Side-chain replacements in a nanobody against the ribonuclease P protein

The target is the protein component of ribonuclease P from Bacillota.

Target sequence: MTFIKGLRLNKEFAEVYNKGGSVVNRFLVLYYLPKDQEYTRVGFSVGKKFGNAVKRNRMKRILREICRLHMKQINKGFNCIIIARPRGAGENYQTIEKSFLKLADKARLLRKEMLDCEIPSDSGDPVLS

Starting nanobody, numbered sequentially along the chain: QVQLVETGGGLVQPGGSLKLSCAASGSISGINTMGWYRQAPGKQRELVATMFDGGNTYSEDSVKGRFTISRDNAKNTVYLQMNSLKPEDTAVYYCNAKDPSEDRGDYWGQGTQVTVSS

A model of the two together, with the target as the first chain:
């Protein structure tokens, strides 16, 4: 069962841009807005300054695949927008993947592994956020 | 640095129309979103309409169907066509631009007054 969904509505994009926080690095910008929901929505933006339609569509496919492969690591309860900066044109999947993971960590969008508890505790298993 | 200059505000009767313009100049290559906000006396500033990179738009429910945001890329200008104006539309209207490559995030114009009164 997937809990990552596409950001679909212009209203959803506007809300994230208007109310969300942002983090930036060399290749990507990540906007993120906490939502009281059991899933995360992700939208992508690759502007005309990035390159021609072929280059823009390639970058969108890269970003979608990165999100698909890391969906279990991404926290629930966010609406996000990932923007590809023009200086990322021509970069390979692995470089963009590293860039995304660093930004997602900085925005606290990545799940930490649940710690196994070898000794019983009153509150049960530890939960990190 | 980005400068935003709003024009087109003024006094208009209820039911009337105005067209606001916001011209962007300076280091504008990084801007990905432009939009309009408004602030009525004693109220918080609120989003009115957004123009996204790529041309999609959004307008808040309170103005949907009456206000239309548009863009002239050659002039780096966004417009807000305001029709069927009501007294509750009275506010200072601000242009906003977002450059996600900048640490500050947002640029704002000085605002233009719109007054809807008999």

All structures and binding effects described here are computed, not measured.

1. In the binder's CDR2 loop, Thr57 makes a backbone hydrogen bond to target Asn10, and Tyr58 lies against target Asn10, Lys11 and Ala14. What happens with tyrosine in place of Thr57 and asparagine in place of Tyr58?

Prediction: The modelled interaction gets much weaker, and the starting design remains the running best. The mutant cannot be placed reliably on the target. Losing the broad ring at 58 is a plausible cause, though added bulk at 57 could also matter.

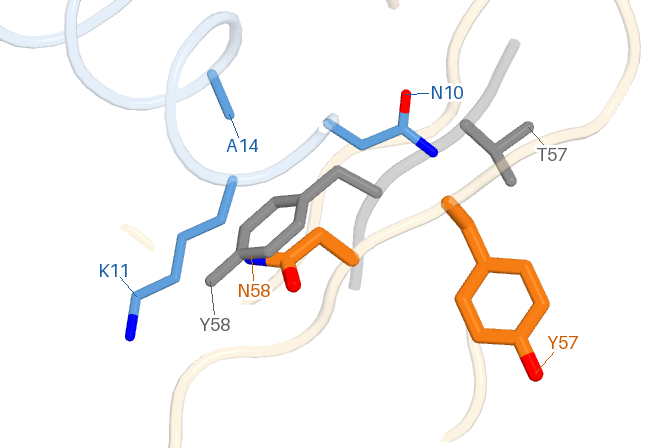
Tyrosine in place of Thr57 and asparagine in place of Tyr58, with old side chains gray, new ones orange, and target Asn10, Lys11 and Ala14 blue. Here and below, any dashes link polar atoms that lie close in one sampled model; some don't hold up in repeat predictions, and the text doesn't count them.

2. In the binder's CDR3, Ser101 grazes target Arg85 and Asp103 grazes target Val24. How does a mutant fare with arginine in place of Ser101 and tyrosine in place of Asp103?

Prediction: It is disfavored by the calculation, and its binding position is uncertain. The loop becomes bulkier and more positive, which may sit badly beside a target arginine, but neither replacement can be blamed alone.

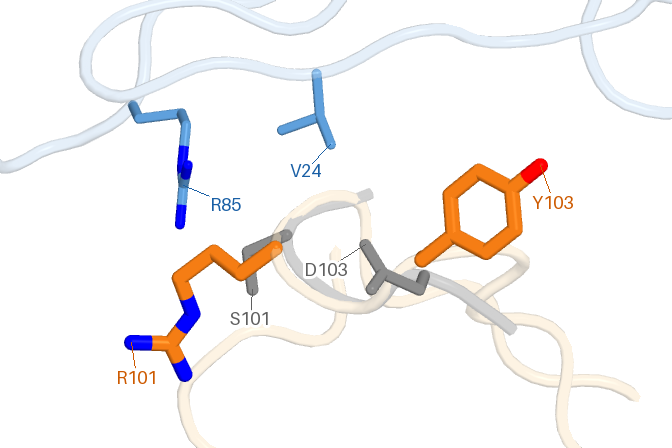
Arginine in place of Ser101 and tyrosine in place of Asp103, with target Val24 and Arg85.

3. What if the only replacement is tryptophan in place of Ser101, the small residue at the edge of target Arg85?

Prediction: A large predicted loss follows, with no dependable picture of the complex. This part of the loop may lack room for a large ring.

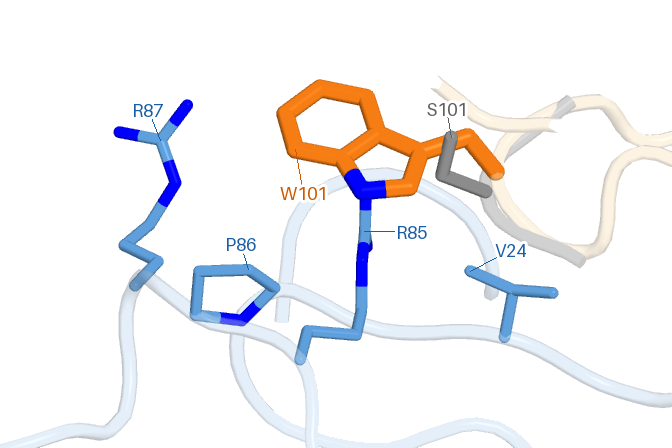
Tryptophan in place of Ser101, with target Val24, Arg85, Pro86 and Arg87.

4. Lys98 of CDR3 rests against target Tyr17. What is the effect of tyrosine in place of Lys98?

Prediction: The calculation strongly disfavors it and settles on no trustworthy arrangement. Lysine's flexible chain can lie along an aromatic ring, and a rigid tyrosine may be unable to fit the same space.

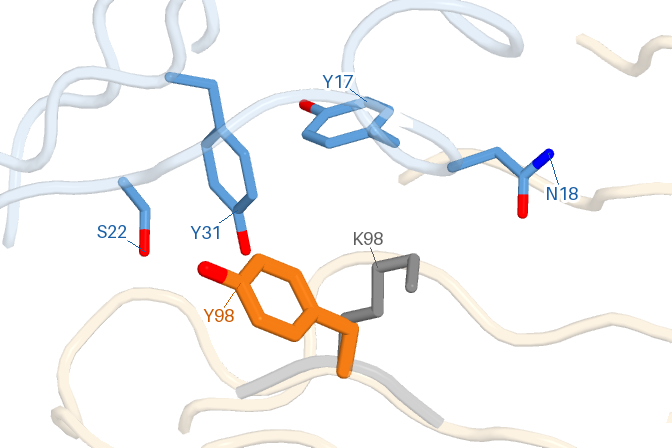
Tyrosine in place of Lys98, laid onto the earlier design's pose, with target Tyr17, Asn18, Ser22 and Tyr31.

5. Ser29 of CDR1 just reaches target Lys49, while Asp53 of CDR2 brushes target Gly47 and Lys48. What comes of asparagine in place of Ser29 and glutamate in place of Asp53?

Prediction: The modelled interaction gets stronger, and this mutant becomes the running best. Asn29 only skims the two lysines, but Glu53 lies against target Gly47 and Lys48 and hydrogen-bonds to the Lys48 backbone. Elsewhere, binder Thr33 meets target Tyr17, and binder Asp99 and Asp103 form salt bridges with target Lys49 and Arg87, respectively. Glutamate's longer reach may help, although the gain can only be assigned to the pair.

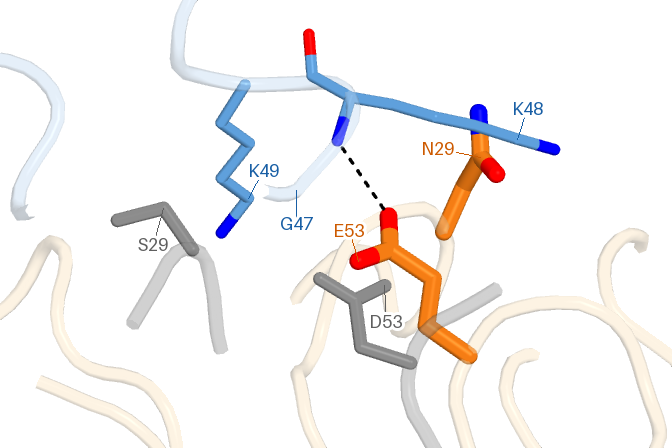
Asparagine in place of Ser29 and glutamate in place of Asp53, with target Gly47, Lys48 and Lys49.

6. Binder Glu53 now contacts target Gly47 and Lys48, and Glu102 of CDR3 makes a backbone hydrogen bond to target Arg85. What about asparagine in place of Glu53 with glycine in place of Glu102?

Prediction: The result is a large predicted loss. Asn53 keeps only the Gly47 contact, and Gly102 has no lasting partner. Binder Asp99 loses its salt bridge, and new hydrogen bonds to target Asn10 and Asn18 do not compensate. Removing two negative charges near a basic surface could be responsible, as could a loop loosened by glycine.

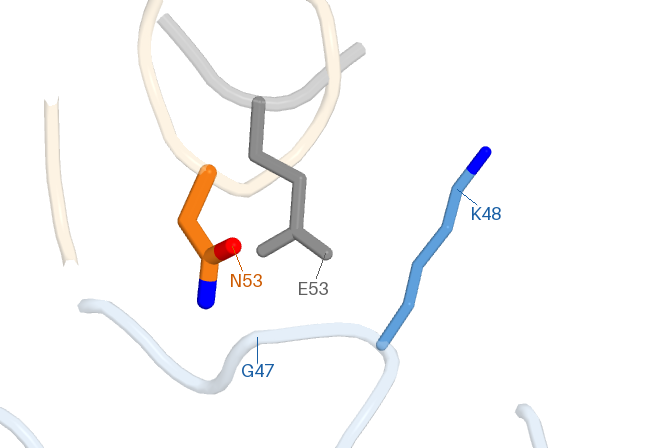
Asparagine in place of Glu53, with target Gly47 and Lys48.

7. Asp103 of CDR3 forms a salt bridge with target Arg87. How does glutamate in place of Asp103 compare?

Prediction: The modelled interaction is essentially unchanged, so Asp103 stays. Glu103 gives up the bridge and only brushes target Arg85, while binder Glu102 loses its backbone hydrogen bond. These links may be worth little, or the retained charge may suffice.

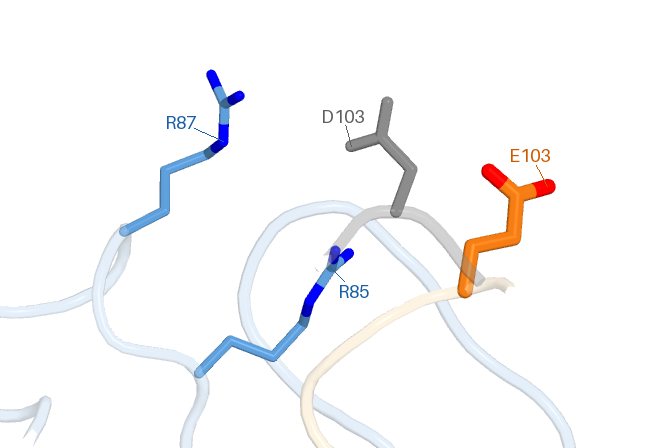
Glutamate in place of Asp103, with target Arg85 and Arg87.

8. Asp99 of CDR3 pairs with the positive charge of target Lys49. What does serine in place of Asp99 do?

Prediction: The modelled interaction gets weaker. Ser99 makes no stable contact, and binder Glu53, Ser101 and Glu102 lose contacts with target Lys48, Pro86 and Arg85, respectively. The cost may come from this wider loosening rather than from the salt bridge itself.

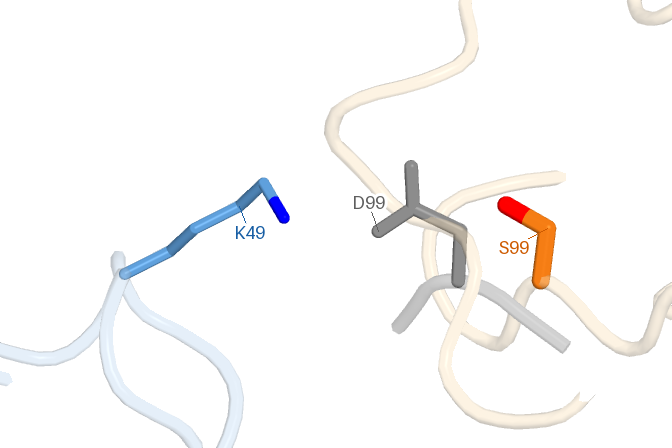
Serine in place of Asp99, with target Lys49.

9. Binder Lys98 lies against target Tyr17 in the running best. What follows from alanine in place of Lys98?

Prediction: This mutant is strongly disfavored by the calculation, and its placement is unreliable. A methyl group probably cannot reach the target ring. Since tyrosine also fares badly, the site seems to need lysine's length and flexibility, and perhaps its charge.

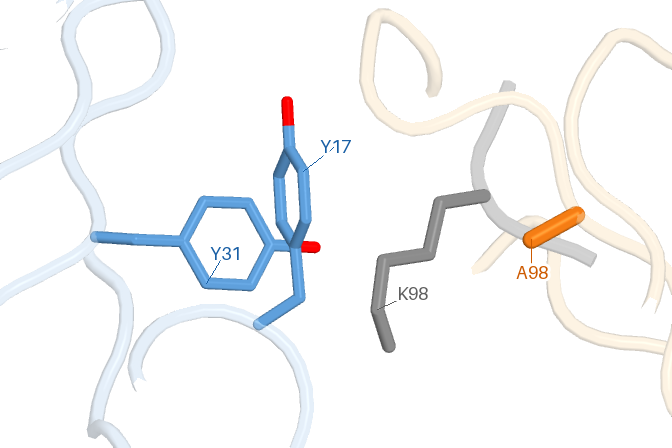
Alanine in place of Lys98, with target Tyr17 and Tyr31.

10. Thr50 of CDR2 has no consistent contact with the target. What happens with methionine in place of Thr50?

Prediction: A predicted gain makes this the running best. Met50 settles against target Ala14 and Tyr17, although binder Glu53 loses its packing against target Lys48. The longer, nonpolar side chain likely covers a hydrophobic patch on the target helix that threonine scarcely reaches.

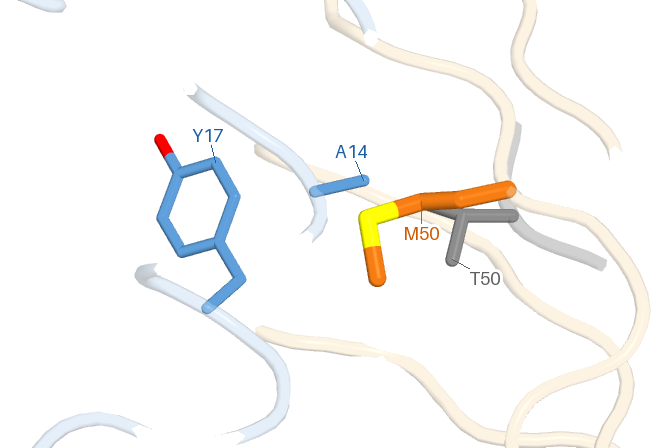
Methionine in place of Thr50, with target Ala14 and Tyr17.

11. In the running best, Asn29 of CDR1 hydrogen-bonds to target Lys48. How does methionine in place of Asn29 fare?

Prediction: The calculation has no clear preference, and Asn29 is kept. Met29 loses the bond and merely grazes target Lys49. A hydrogen bond to a surface lysine may add little because water competes for it.

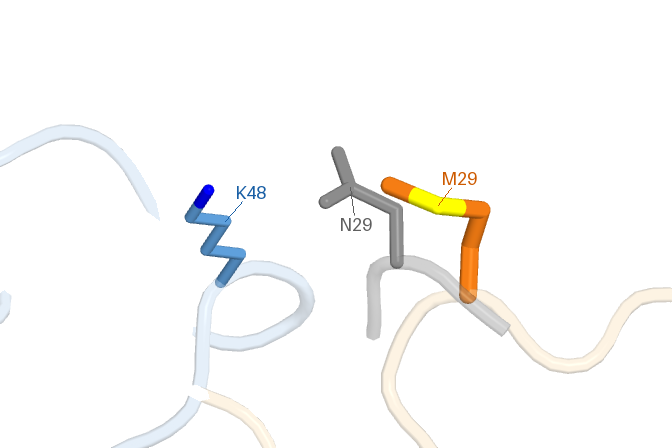
Methionine in place of Asn29, with target Lys48.

12. Binder Met50 covers target Ala14 and Tyr17. What is the effect of glutamine in place of Met50?

Prediction: The modelled interaction gets much weaker. Gln50 hardly meets either residue, and binder Asn32, Leu47 and Pro100 lose contacts with target Ser45, Asn18 and Arg85, respectively. Glutamine is about as long as methionine but ends in a polar amide, which suggests that this patch needs nonpolar character as well as reach.

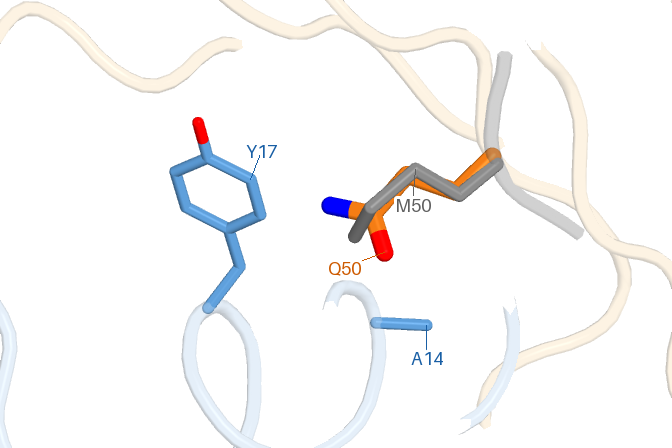
Glutamine in place of Met50, with target Ala14 and Tyr17.

13. Phe52 of CDR2 sits among target Asn10, Phe13, Ala14 and Tyr17. What comes of serine in place of Phe52?

Prediction: The predicted loss is large. Ser52 holds no persistent contact, presumably because a small polar group cannot replace a ring spanning two turns of the target helix.

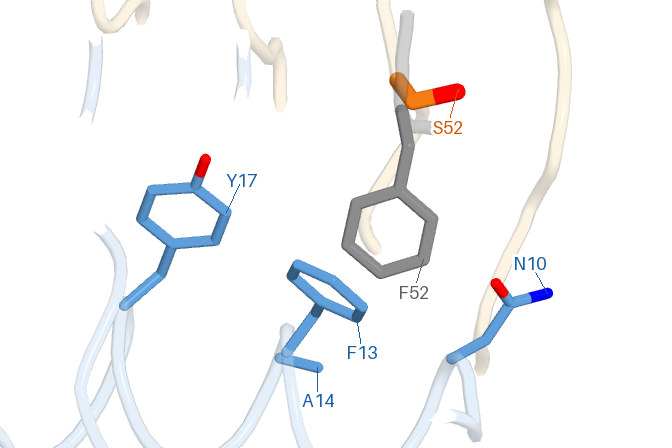
Serine in place of Phe52, with target Asn10, Phe13, Ala14 and Tyr17.

14. Binder Asp99 still forms its salt bridge with target Lys49. What if the charge is reversed, with arginine in place of Asp99?

Prediction: Modelled binding stays about level, and Asp99 is retained. Arg99 finds no lasting partner, and the binder shifts. Binder Asn32 trades hydrogen bonds to target Tyr17 and Ser45 for contacts with target Tyr31 and Ile83, binder Tyr37 meets target Asn18, and binder Glu53 loses its hydrogen bond. The new contacts may offset the losses, a compensation not seen with serine.

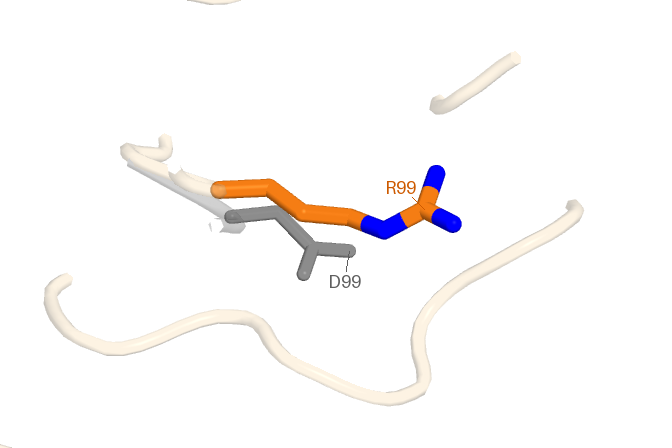
Arginine in place of Asp99, with the old binder laid onto the new pose and no target residue near enough to draw.

15. Binder Glu53 touches target Gly47 and hydrogen-bonds to the backbone of target Lys48. How does the original residue compare, with aspartate in place of Glu53?

Prediction: There is no appreciable predicted change, so Glu53 stays. Asp53 hydrogen-bonds to target Ser45 instead. Either acid seems able to find a partner here, which cautions against crediting glutamate alone for the gain in mutant 5.

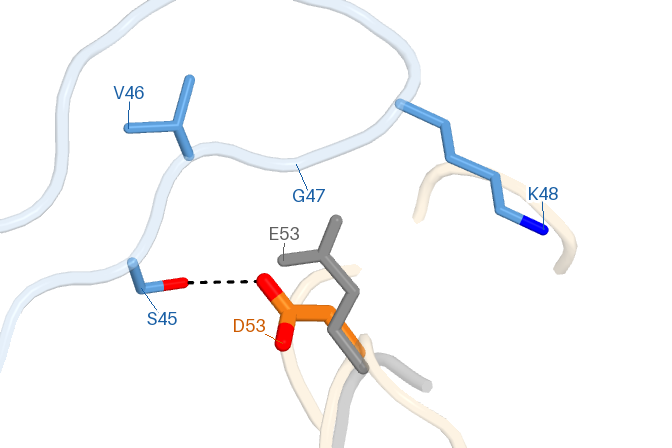
Aspartate in place of Glu53, with target Ser45, Val46, Gly47 and Lys48.

16. Asn32 of CDR1 lies against target Tyr17 and hydrogen-bonds to both it and target Ser45. What does aspartate in place of Asn32 do?

Prediction: The modelled interaction is about as strong as before, and Asn32 remains. Asp32 moves to target Gly47 and bonds to the backbone of target Lys48, while binder Glu53 loses its own bond there. This looks like an even exchange of polar contacts.

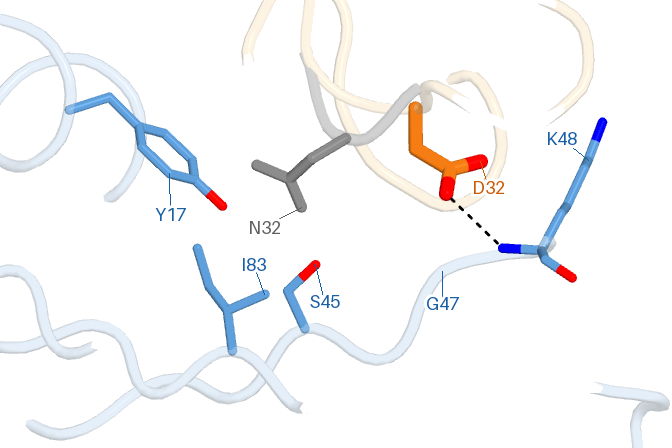
Aspartate in place of Asn32, with target Tyr17, Ser45, Gly47, Lys48 and Ile83.

17. Thr33 of CDR1 leans on target Tyr17. What happens with proline in place of Thr33?

Prediction: The mutant is favored by the calculation and becomes the running best. Pro33 keeps the Tyr17 contact, binder Glu53 regains its packing against target Lys48, and binder Asn32 loses its hydrogen bond to target Tyr17. These contacts do not clearly explain the gain, though proline's rigid, nonpolar ring may steady the loop.

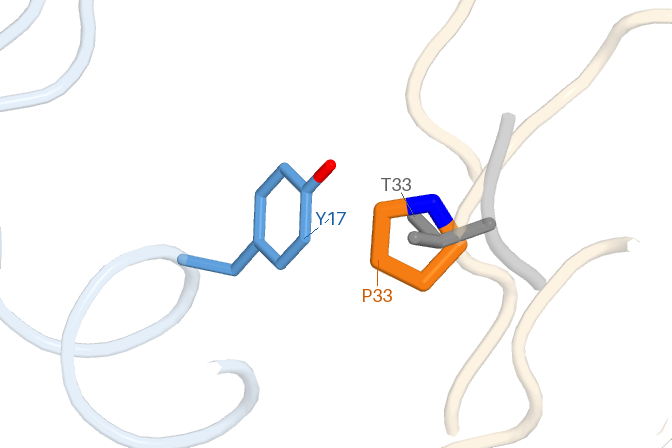
Proline in place of Thr33, with target Tyr17.

18. Binder Met50 contacts target Ala14 and Tyr17, while Pro100 of CDR3 rests on target Ile83 and makes a backbone hydrogen bond to target Arg85. What results from threonine in place of Met50 and valine in place of Pro100?

Prediction: The pair brings a predicted loss and is not kept. Val100 touches target Tyr17, Tyr31 and Ile83 but lacks the backbone bond, and Thr50 only skims target Ala14. Binder Asn32 and Lys98 lose contacts with target Ser45 and Tyr31, respectively. Given mutant 10, removing methionine probably contributes, while valine's own effect is unresolved.

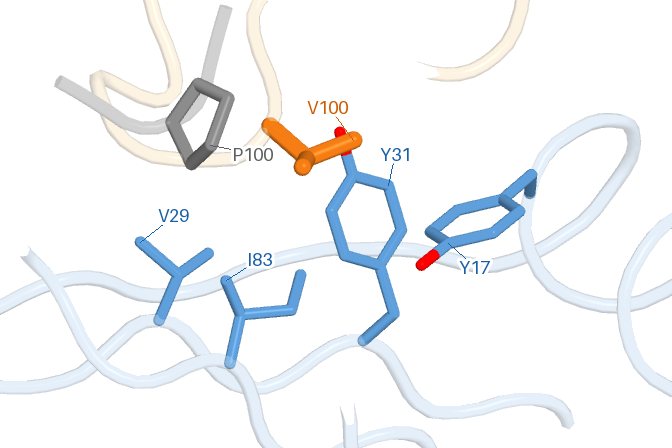
Valine in place of Pro100, with target Tyr17, Val29, Tyr31 and Ile83.

The best design overall is mutant 17, with asparagine in place of Ser29, proline in place of Thr33, methionine in place of Thr50 and glutamate in place of Asp53. Its modelled interaction is much stronger than the starting design's, and its interface is predicted with confidence.

Final sequence: QVQLVETGGGLVQPGGSLKLSCAASGSINGINPMGWYRQAPGKQRELVAMMFEGGNTYSEDSVKGRFTISRDNAKNTVYLQMNSLKPEDTAVYYCNAKDPSEDRGDYWGQGTQVTVSS

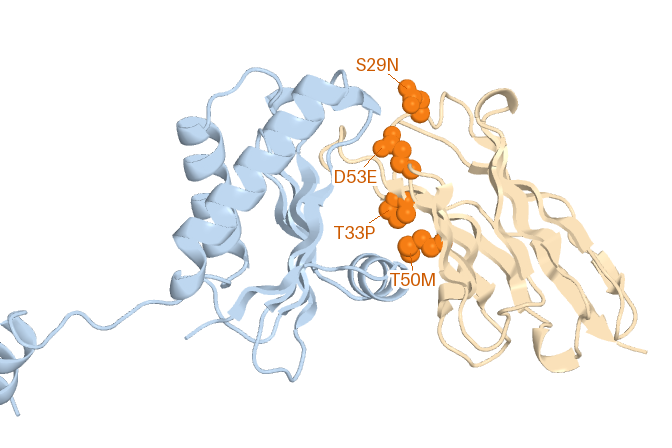
The whole final complex, with the target pale blue, the binder pale orange, and side chains that differ from the start as orange spheres.

The predictions favor a binder that covers the target's helical face around Phe13, Ala14 and Tyr17 with nonpolar surface. On the binder, that means an aromatic ring at 52, a long hydrophobic side chain at 50, proline at 33 and lysine's slender chain at 98. Binder Tyr58 and Pro100 extend the packing to target Lys11 and Ile83, respectively, though neither is tested alone.

Near the target's basic residues Lys48, Lys49, Arg85 and Arg87, the predictions favor a largely polar, acidic binder surface but are less particular about individual bonds. Either acid serves at binder positions 53 and 103, and positions 29 and 32 tolerate some change. Position 99 follows no simple charge rule, since arginine is tolerated with a shifted pose while serine is disfavored.

The calculations argue against a polar or short side chain at binder position 50, a small polar one at 52, alanine or tyrosine at 98, and bulk at 101.